Engineer: The target is large ribosomal subunit protein bL21, from the Terrabacteria group: MAYAIIETGGKQLRVEPGRFYDVERLPIEPEGTIDLEQVLLVQTDSQVHVGQPYVSGAVVSGTVMEHRRGPKVIVYKMRPKKKTRRKKGHRQELTRIMINEIRLNGESLGG

The starting binder is a nanobody, numbered sequentially along its chain: EVQLVESGGGLVQPGGSLRLSCAASGRAVSAAAMGWFRQAPGKGRELVASILRKGGKTYYPDSVEGRFTISRDNAKRMVYLQMNSLRAEDTAVYYCAAYVELGPKRYARYWGQGTQVTVSS

Predicted complex (target, then binder):
């Protein structure tokens, strides 16, 4: 079973094929797919590929399921923006994606 | 091919402003969306702005909302990032990104080589 660690929206996220994840807002309509190349690590059954910082030739393919807003921010120190009080409150804009596959140099590592 | 070339970086004092430019060529000219990312030393790239080709809808994370503005000039094949009220924590290499259609509802994200922004007294 393969997994990858990707970097998106300033966060590291461990992803596996066939699972859903919420990531930073992507400008892709639902049902669209995107190839993500900021892959920090790819683990296969027999090998680990560690990026410096990104694994060359690694691609994580995802399908956009929906755009959503995260829950209200529960933070250690939240300072509301005075100029943005009327904007989207304190919720982050997110995109839920399903991970289709992890590819390395064009070859799928899943399944 | 896809080419993205950033420019406009430099040294600026806190509270100052900079305008970054991204020249697009090849398949990036008709990209479905464009974005700006930044990468501070020892950290990963983070999205700071994006803009759709159709309709021009924009997105900004809370950390830059109200300070940064992305815009697109399709005739000049340019994407801009206006950065106001700059802070030391905005110091980073800024990258232009293009979301290019590879087929119906299928996209890839491509990167420029980046431009350095340093906010320092």
């Amino acid at each position: 079973m393969a997994y990858a660690i990707i970097e998106t929206g300033g966060k590291q996220l461990r992803v596996e094929p066939g699972r859903f994840y919420d990531v930073e807002r992507l400008p892709i309509e639902p049902e669209g797919t995107i190839d993500l190349e900021q892959v920090l690590l790819v683990q296969t059954d027999s090998q680990v590929h560690v990026g410096q910082p990104y694994v060359s030739g690694a691609v994580v393919s995802g399908t956009v399921m929906e755009h959503r807003r995260g829950p209200k921010v529960i933070v250690y120190k939240m300072r509301p923006k005075k100029k943005t009080r009327r904007k989207k409150g304190h919720r982050q804009e997110l995109t839920r994606i399903m991970i289709n596959e992890i590819r390395l140099n064009g070859e799928s590592l899943g399944g | 091919e896809v080419q993205l070339v950033e420019s406009g970086g430099g040294l600026v004092q806190p509270g100052g402003s900079l305008r970054l430019s991204c020249a697009a060529s090849g398949r990036a000219v008709s990209a479905a969306a464009m974005g700006w990312f930044r990468q501070a030393p020892g950290k990963g790239r983070e999205l700071v702005a994006s803009i759709l080709r159709k309709g021009g809808k924009t997105y900004y994370p809370d950390s830059v909302e109200g300070r940064f503005t992305i815009s697109r000039d399709n005739a000049k094949r340019m994407v801009y990032l206006q950065m106001n009220s700059l802070r030391a924590e905005d110091t980073a290499v800024y990258y232009c990104a293009a979301y290019v259609e590879l087929g119906p509802k299928r996209y890839a994200r491509y990167w420029g080589q980046g431009t350095q922004v340093t906010v320092s007294s």

Analyst: All structures and binding effects here are model predictions, not experimental findings.

Engineer: What is the net effect on binding of K105D with A108Y, both in the binder's CDR3?

Analyst: A predicted net loss. Binder K105 forms a salt bridge with target E31 and pairs backbones with target T33, while binder A108 only grazes target D35. The candidate has no reliable pose. Aspartate could repel E31, but the bulky new tyrosine may also contribute. The starting design remains the incumbent.

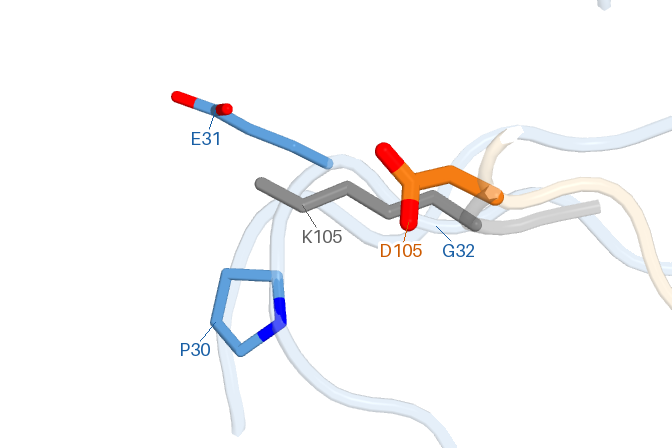
K105D near target P30, E31 and G32, with the old side chain gray, the new one orange and target residues blue. Dashes in these pictures mark polar contacts in a single prediction; the text goes by what most predictions agree on, which may be fewer bonds.

Engineer: Evaluate the effect of Y99L, also in CDR3, on affinity.

Analyst: Predicted affinity decreases. The binder's tyrosine rests against target P27 and I34, and with leucine no dependable pose emerges. Leucine is hydrophobic too, but probably lacks the reach and flat face needed to cover both. Y99 stays.

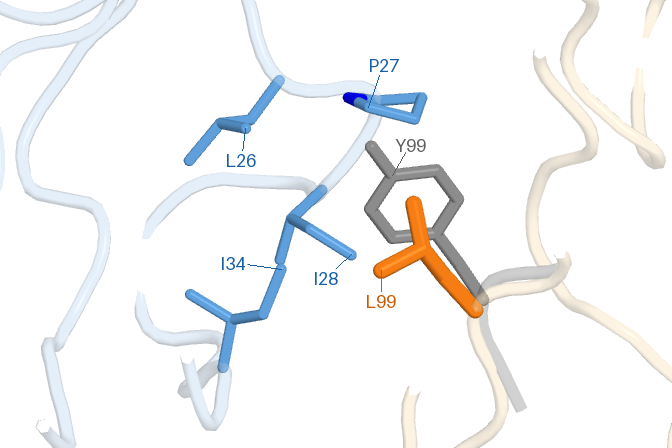
Y99L laid onto the earlier pose, with target L26, P27, I28 and I34.

Engineer: I need a binder at least as good as the incumbent. Does A32Y in CDR1 with L52Y in CDR2 clear that bar?

Analyst: Yes, it is predicted to surpass it by far, and becomes the incumbent. Binder A32 had no stable contact, whereas Y32 brushes target P27 and E29. Binder Y52 keeps leucine's packing on P27 and adds a hydrogen bond to its backbone. Aromatic rings generally sit well against proline, though neither mutation can take sole credit.

The pose also shifts. Binder L47 now packs against target R25, binder Y59 hydrogen-bonds to target E93, and binder D62 forms a salt bridge with target R69. Binder K57 escapes the like charge of R25, while binder K105 loses its packing on target E31.

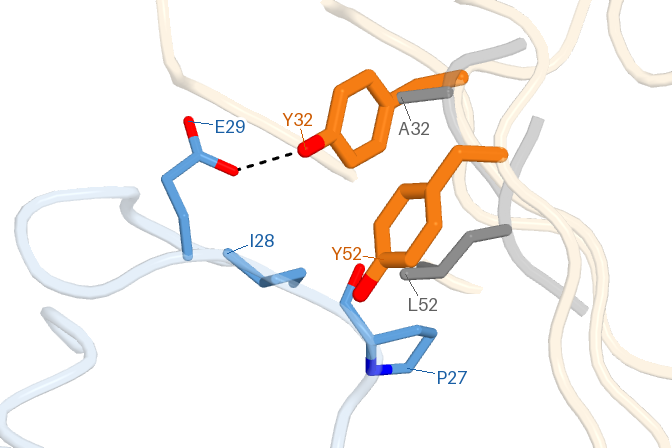
L52Y and A32Y beside target P27, I28 and E29.

Engineer: My colleague thinks Y32D binds more poorly than the incumbent. Is that true?

Analyst: The predictions agree, by a large margin. The binder tyrosine's light touch on target P27 and E29 gives way to no lasting contact. That small loss hardly explains the drop, so placing a negative charge near E29 may add a penalty. Y32 stays.

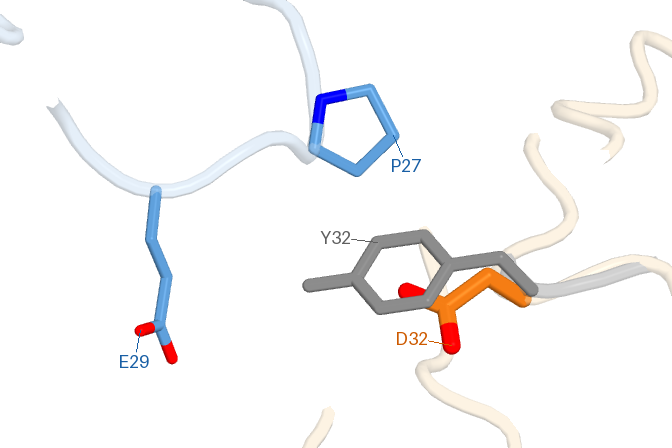
Y32D with target P27 and E29.

Engineer: Does A33K, next door in CDR1, hold on to the target more tightly?

Analyst: Seemingly not; its predicted grip loosens sharply. Binder A33 sits against target P27, and the lysine candidate finds no convincing pose. A long, charged side chain probably cannot fit where a methyl group meets the proline ring. Alanine is kept.

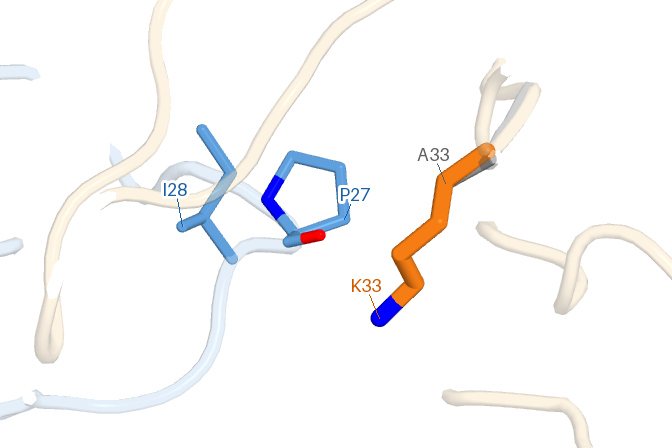
A33K laid onto the earlier pose, beside target P27 and I28.

Engineer: What is the net effect of Y52R in CDR2?

Analyst: A large predicted loss. Binder Y52 both packs against target P27 and hydrogen-bonds to its backbone, while arginine leaves the pose uncertain. Arginine can donate hydrogen bonds, but its flexible, charged side chain is probably a poor cover for proline. The incumbent stands.

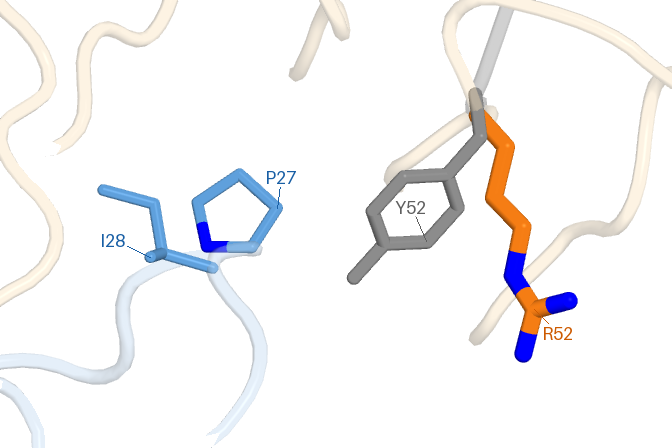
Y52R laid onto the earlier pose, near target P27 and I28.

Engineer: How does K105Y, in CDR3, affect affinity?

Analyst: Predicted affinity falls steeply. Binder K105 makes a salt bridge with target E31 and backbone hydrogen bonds with target T33, and no reliable pose survives the mutation. Tyrosine could in principle keep the backbone bonds, which suggests that the positive charge matters. Lysine stays.

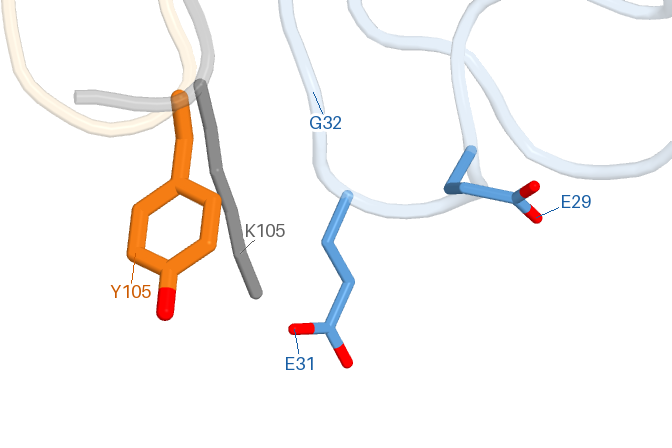
K105Y with target E29, E31 and G32.

Engineer: Does S50H in CDR2 with R109K in CDR3 at least match the incumbent?

Analyst: No, it is predicted to fall far short. Binder S50 packs against target P27, and binder R109 hydrogen-bonds to target T8 and forms a salt bridge with target E24. The candidate cannot be placed with confidence. Histidine may crowd the proline, or lysine may fail to reproduce arginine's spread of hydrogen bonds. The two effects cannot be separated, and neither mutation is kept.

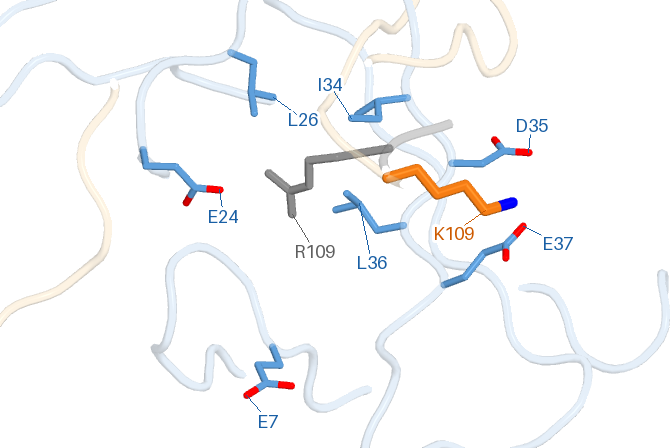
R109K laid onto the earlier pose, with target residues including E7, E24 and D35.

Engineer: My colleague expects E101R, in CDR3, to bind more poorly than the incumbent. What is your opinion?

Analyst: It is predicted to bind more strongly, and becomes the incumbent. Binder E101 had no consistent contact, while arginine just reaches target E29. No salt bridge appears, so the benefit may come from replacing a negative charge with a positive one near an acidic loop.

Elsewhere, binder R45 gains a backbone hydrogen bond to target E7. Binder L47 trades packing on target R25 for packing and a backbone hydrogen bond with target E24. Binder S50 leaves target P27, and binder Y59 loses its hydrogen bond to target E93.

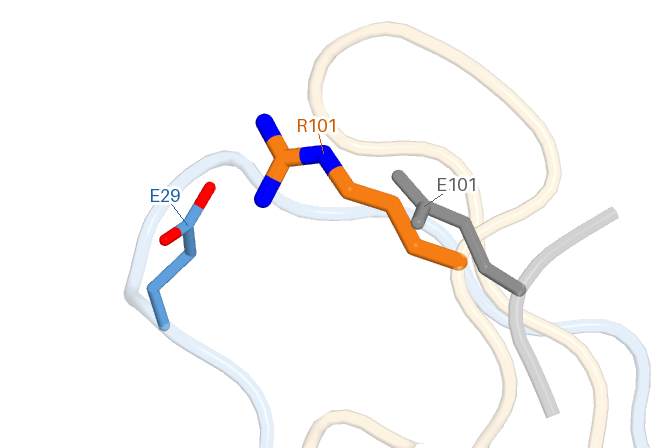
E101R beside target E29.

Engineer: Does Y32N in CDR1 with Y107W in CDR3 give a tighter hold?

Analyst: Seemingly not; the modelled hold is far weaker. Binder Y32 skims target P27, I28 and E29. Binder Y107 packs against target I28, E29 and I34, hydrogen-bonds to E29 and pairs backbones with target T33. No trustworthy pose remains. Tryptophan is bulkier and lacks the hydroxyl, while asparagine gives up a ring, so either could be responsible. Both tyrosines stay.

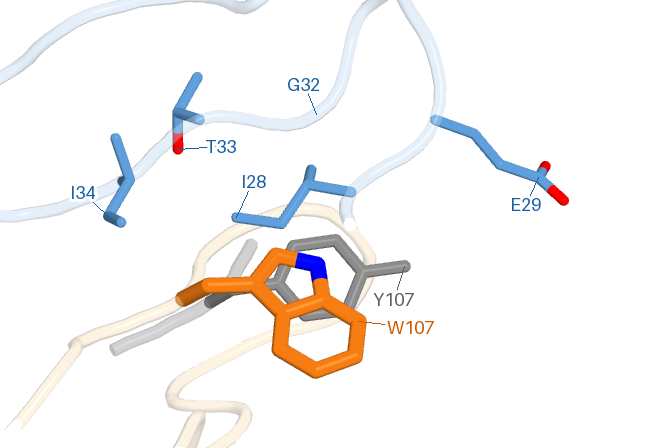
Y107W with target I28, E29, G32, T33 and I34.

Engineer: What is the net effect on binding of K105P in CDR3?

Analyst: A large net loss is predicted. In the incumbent, binder K105 packs against target E31, forms a salt bridge with it and makes backbone hydrogen bonds with target T33. Proline yields no settled pose. Like aspartate and tyrosine, it removes the positive charge, and its missing amide hydrogen could also disrupt the backbone pairing. It is not carried forward.

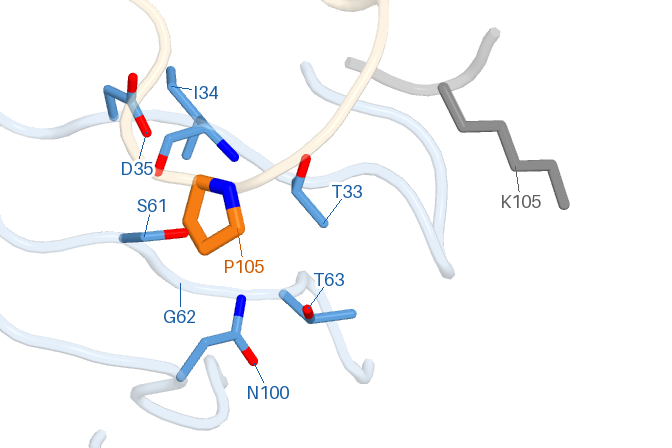
K105P laid onto the earlier pose, with target residues including T33, I34 and D35.

Engineer: Evaluate R101Y together with R106Q, both in CDR3.

Analyst: Computed affinity decreases greatly. Binder R101 only grazes target E29, and binder R106 only grazes target T33, yet the candidate has no credible pose. Such light contacts do not explain this. Losing two positive charges near an acidic surface might, but the blame cannot be divided from this pair. The incumbent stands.

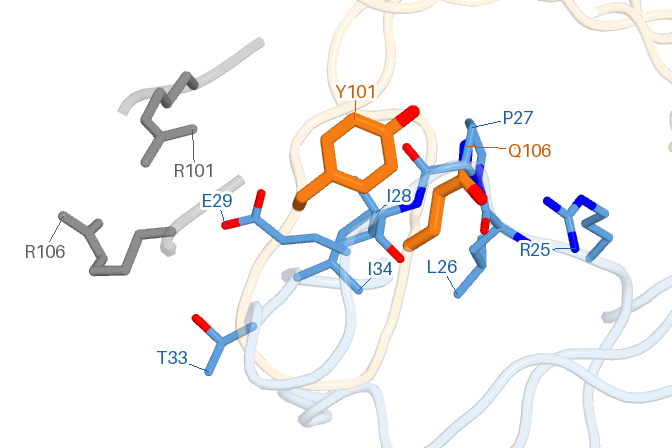
R101Y and R106Q laid onto the earlier pose, with target residues including P27, E29 and T33.

Engineer: Does R106Q alone clear the bar set by the incumbent?

Analyst: No, it is predicted to miss by far, again without a reliable pose. This mutation suffices for a large loss, leaving the effect of R101Y unknown. The binder arginine's faint contact with target T33 offers little explanation. It did form a salt bridge with target D35 in the starting design, so its charge may still help, or it may support the loop's shape. R106 stays.

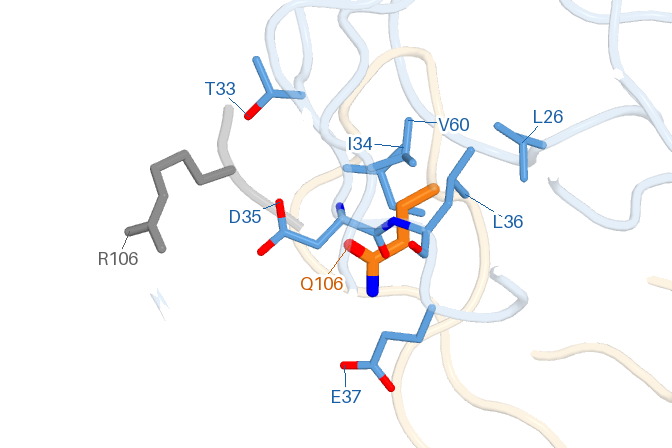
R106Q laid onto the earlier pose, with target residues including T33, D35 and E37.

Engineer: Is my colleague right that Y52V, in CDR2, binds more poorly than the incumbent?

Analyst: Yes, according to the predictions. By now binder Y52 hydrogen-bonds to target R25 while still packing against target P27. Valine keeps the packing but loses that bond, and binder K105 also loses a backbone hydrogen bond to target T33. A small hydrophobic group seems to do only part of tyrosine's job, so Y52 stays.

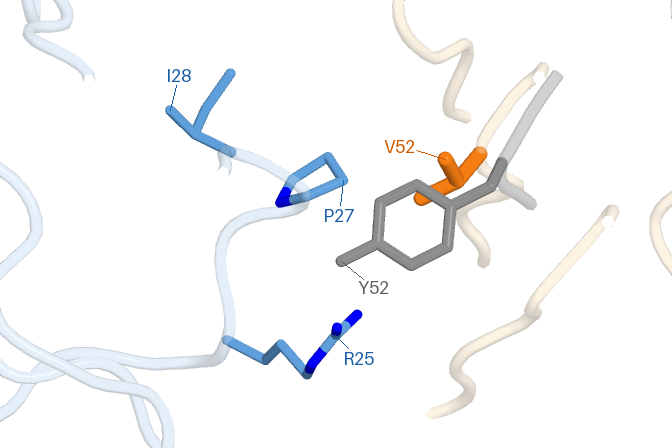
Y52V beside target R25, P27 and I28.

Engineer: Does Y52H grip the target more tightly?

Analyst: Seemingly not; its predicted grip is much looser. Where the binder's tyrosine engages target R25 and P27, histidine gives no clear pose. Its ring is shorter and more polar. Since leucine and valine both keep contact with P27, while arginine and histidine leave the pose in doubt, hydrophobic character appears more important than a ring alone. Tyrosine is retained.

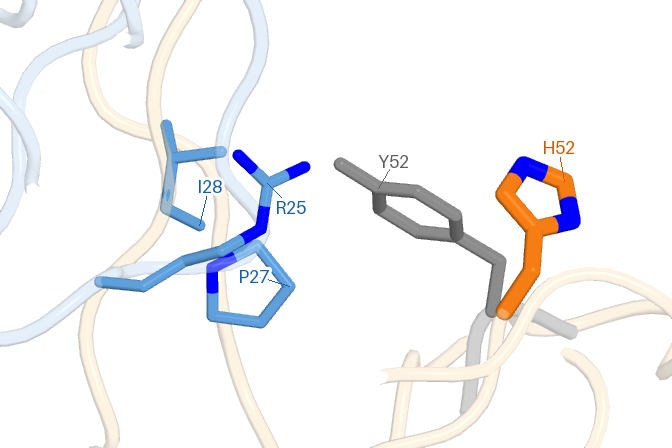
Y52H laid onto the earlier pose, near target R25, P27 and I28.

Engineer: What is the net effect of Y107I in CDR3?

Analyst: A large predicted loss, with no dependable pose. Binder Y107 lies against target I28, E29 and I34, hydrogen-bonds to E29 and pairs backbones with target T33. Isoleucine is hydrophobic but, like tryptophan, has a different shape and no hydroxyl. This site probably needs tyrosine's combination of packing and polar bonding. The incumbent stands.

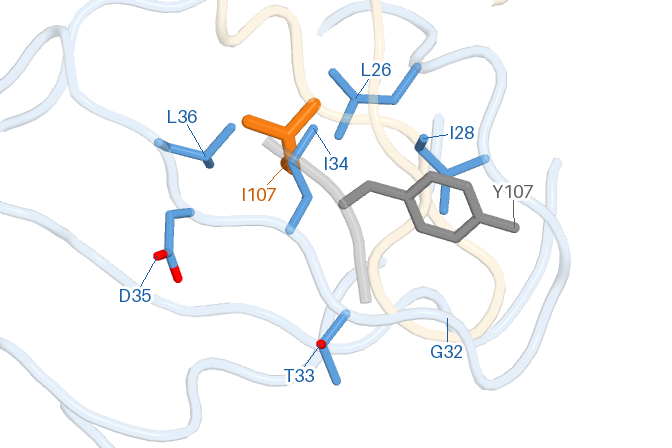
Y107I laid onto the earlier pose, with target residues including I28, T33 and I34.

Engineer: Which design is best overall?

Analyst: The one carrying A32Y, L52Y and E101R. It is predicted to bind far better than the start, with a moderately confident interface: EVQLVESGGGLVQPGGSLRLSCAASGRAVSAYAMGWFRQAPGKGRELVASIYRKGGKTYYPDSVEGRFTISRDNAKRMVYLQMNSLRAEDTAVYYCAAYVRLGPKRYARYWGQGTQVTVSS

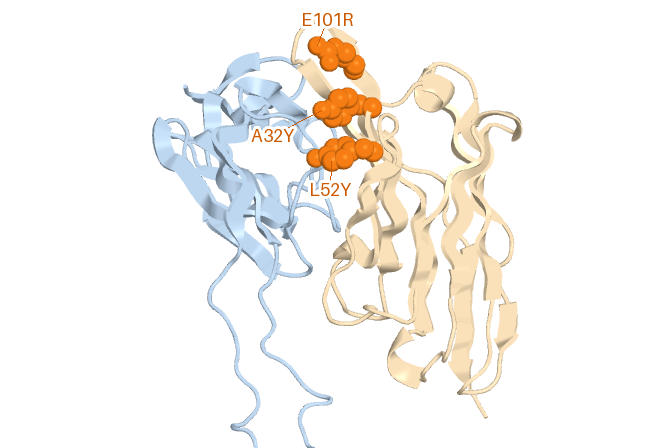
The whole final complex, with the target pale blue, the binder pale orange and side chains that differ from the start as orange spheres.

Engineer: What does this target want from a binder?

Analyst: The predictions favor hydrophobic cover for target P27, I28 and I34. On the binder, that means a small alanine at 33 and tyrosines at 52, 99 and 107, with Y52 also hydrogen-bonding to target R25 and Y107 to target E29. Tyrosine is also preferred at binder position 32, despite its light contact.

Near target E29, E31 and D35, they favor positive charge in CDR3: binder K105 for its salt bridge with E31, supported by R101 and R106. Binder positions 105 and 107 also pair backbones with target T33. The framework extends the interface, with binder R45, L47, D62 and W111 meeting target E7, E24, H90 and Q38 respectively, though no candidate tests these positions.

The predictions argue against acidic side chains facing the acidic loop, long charged ones against P27, proline at binder position 105, and smaller replacements for the interface tyrosines.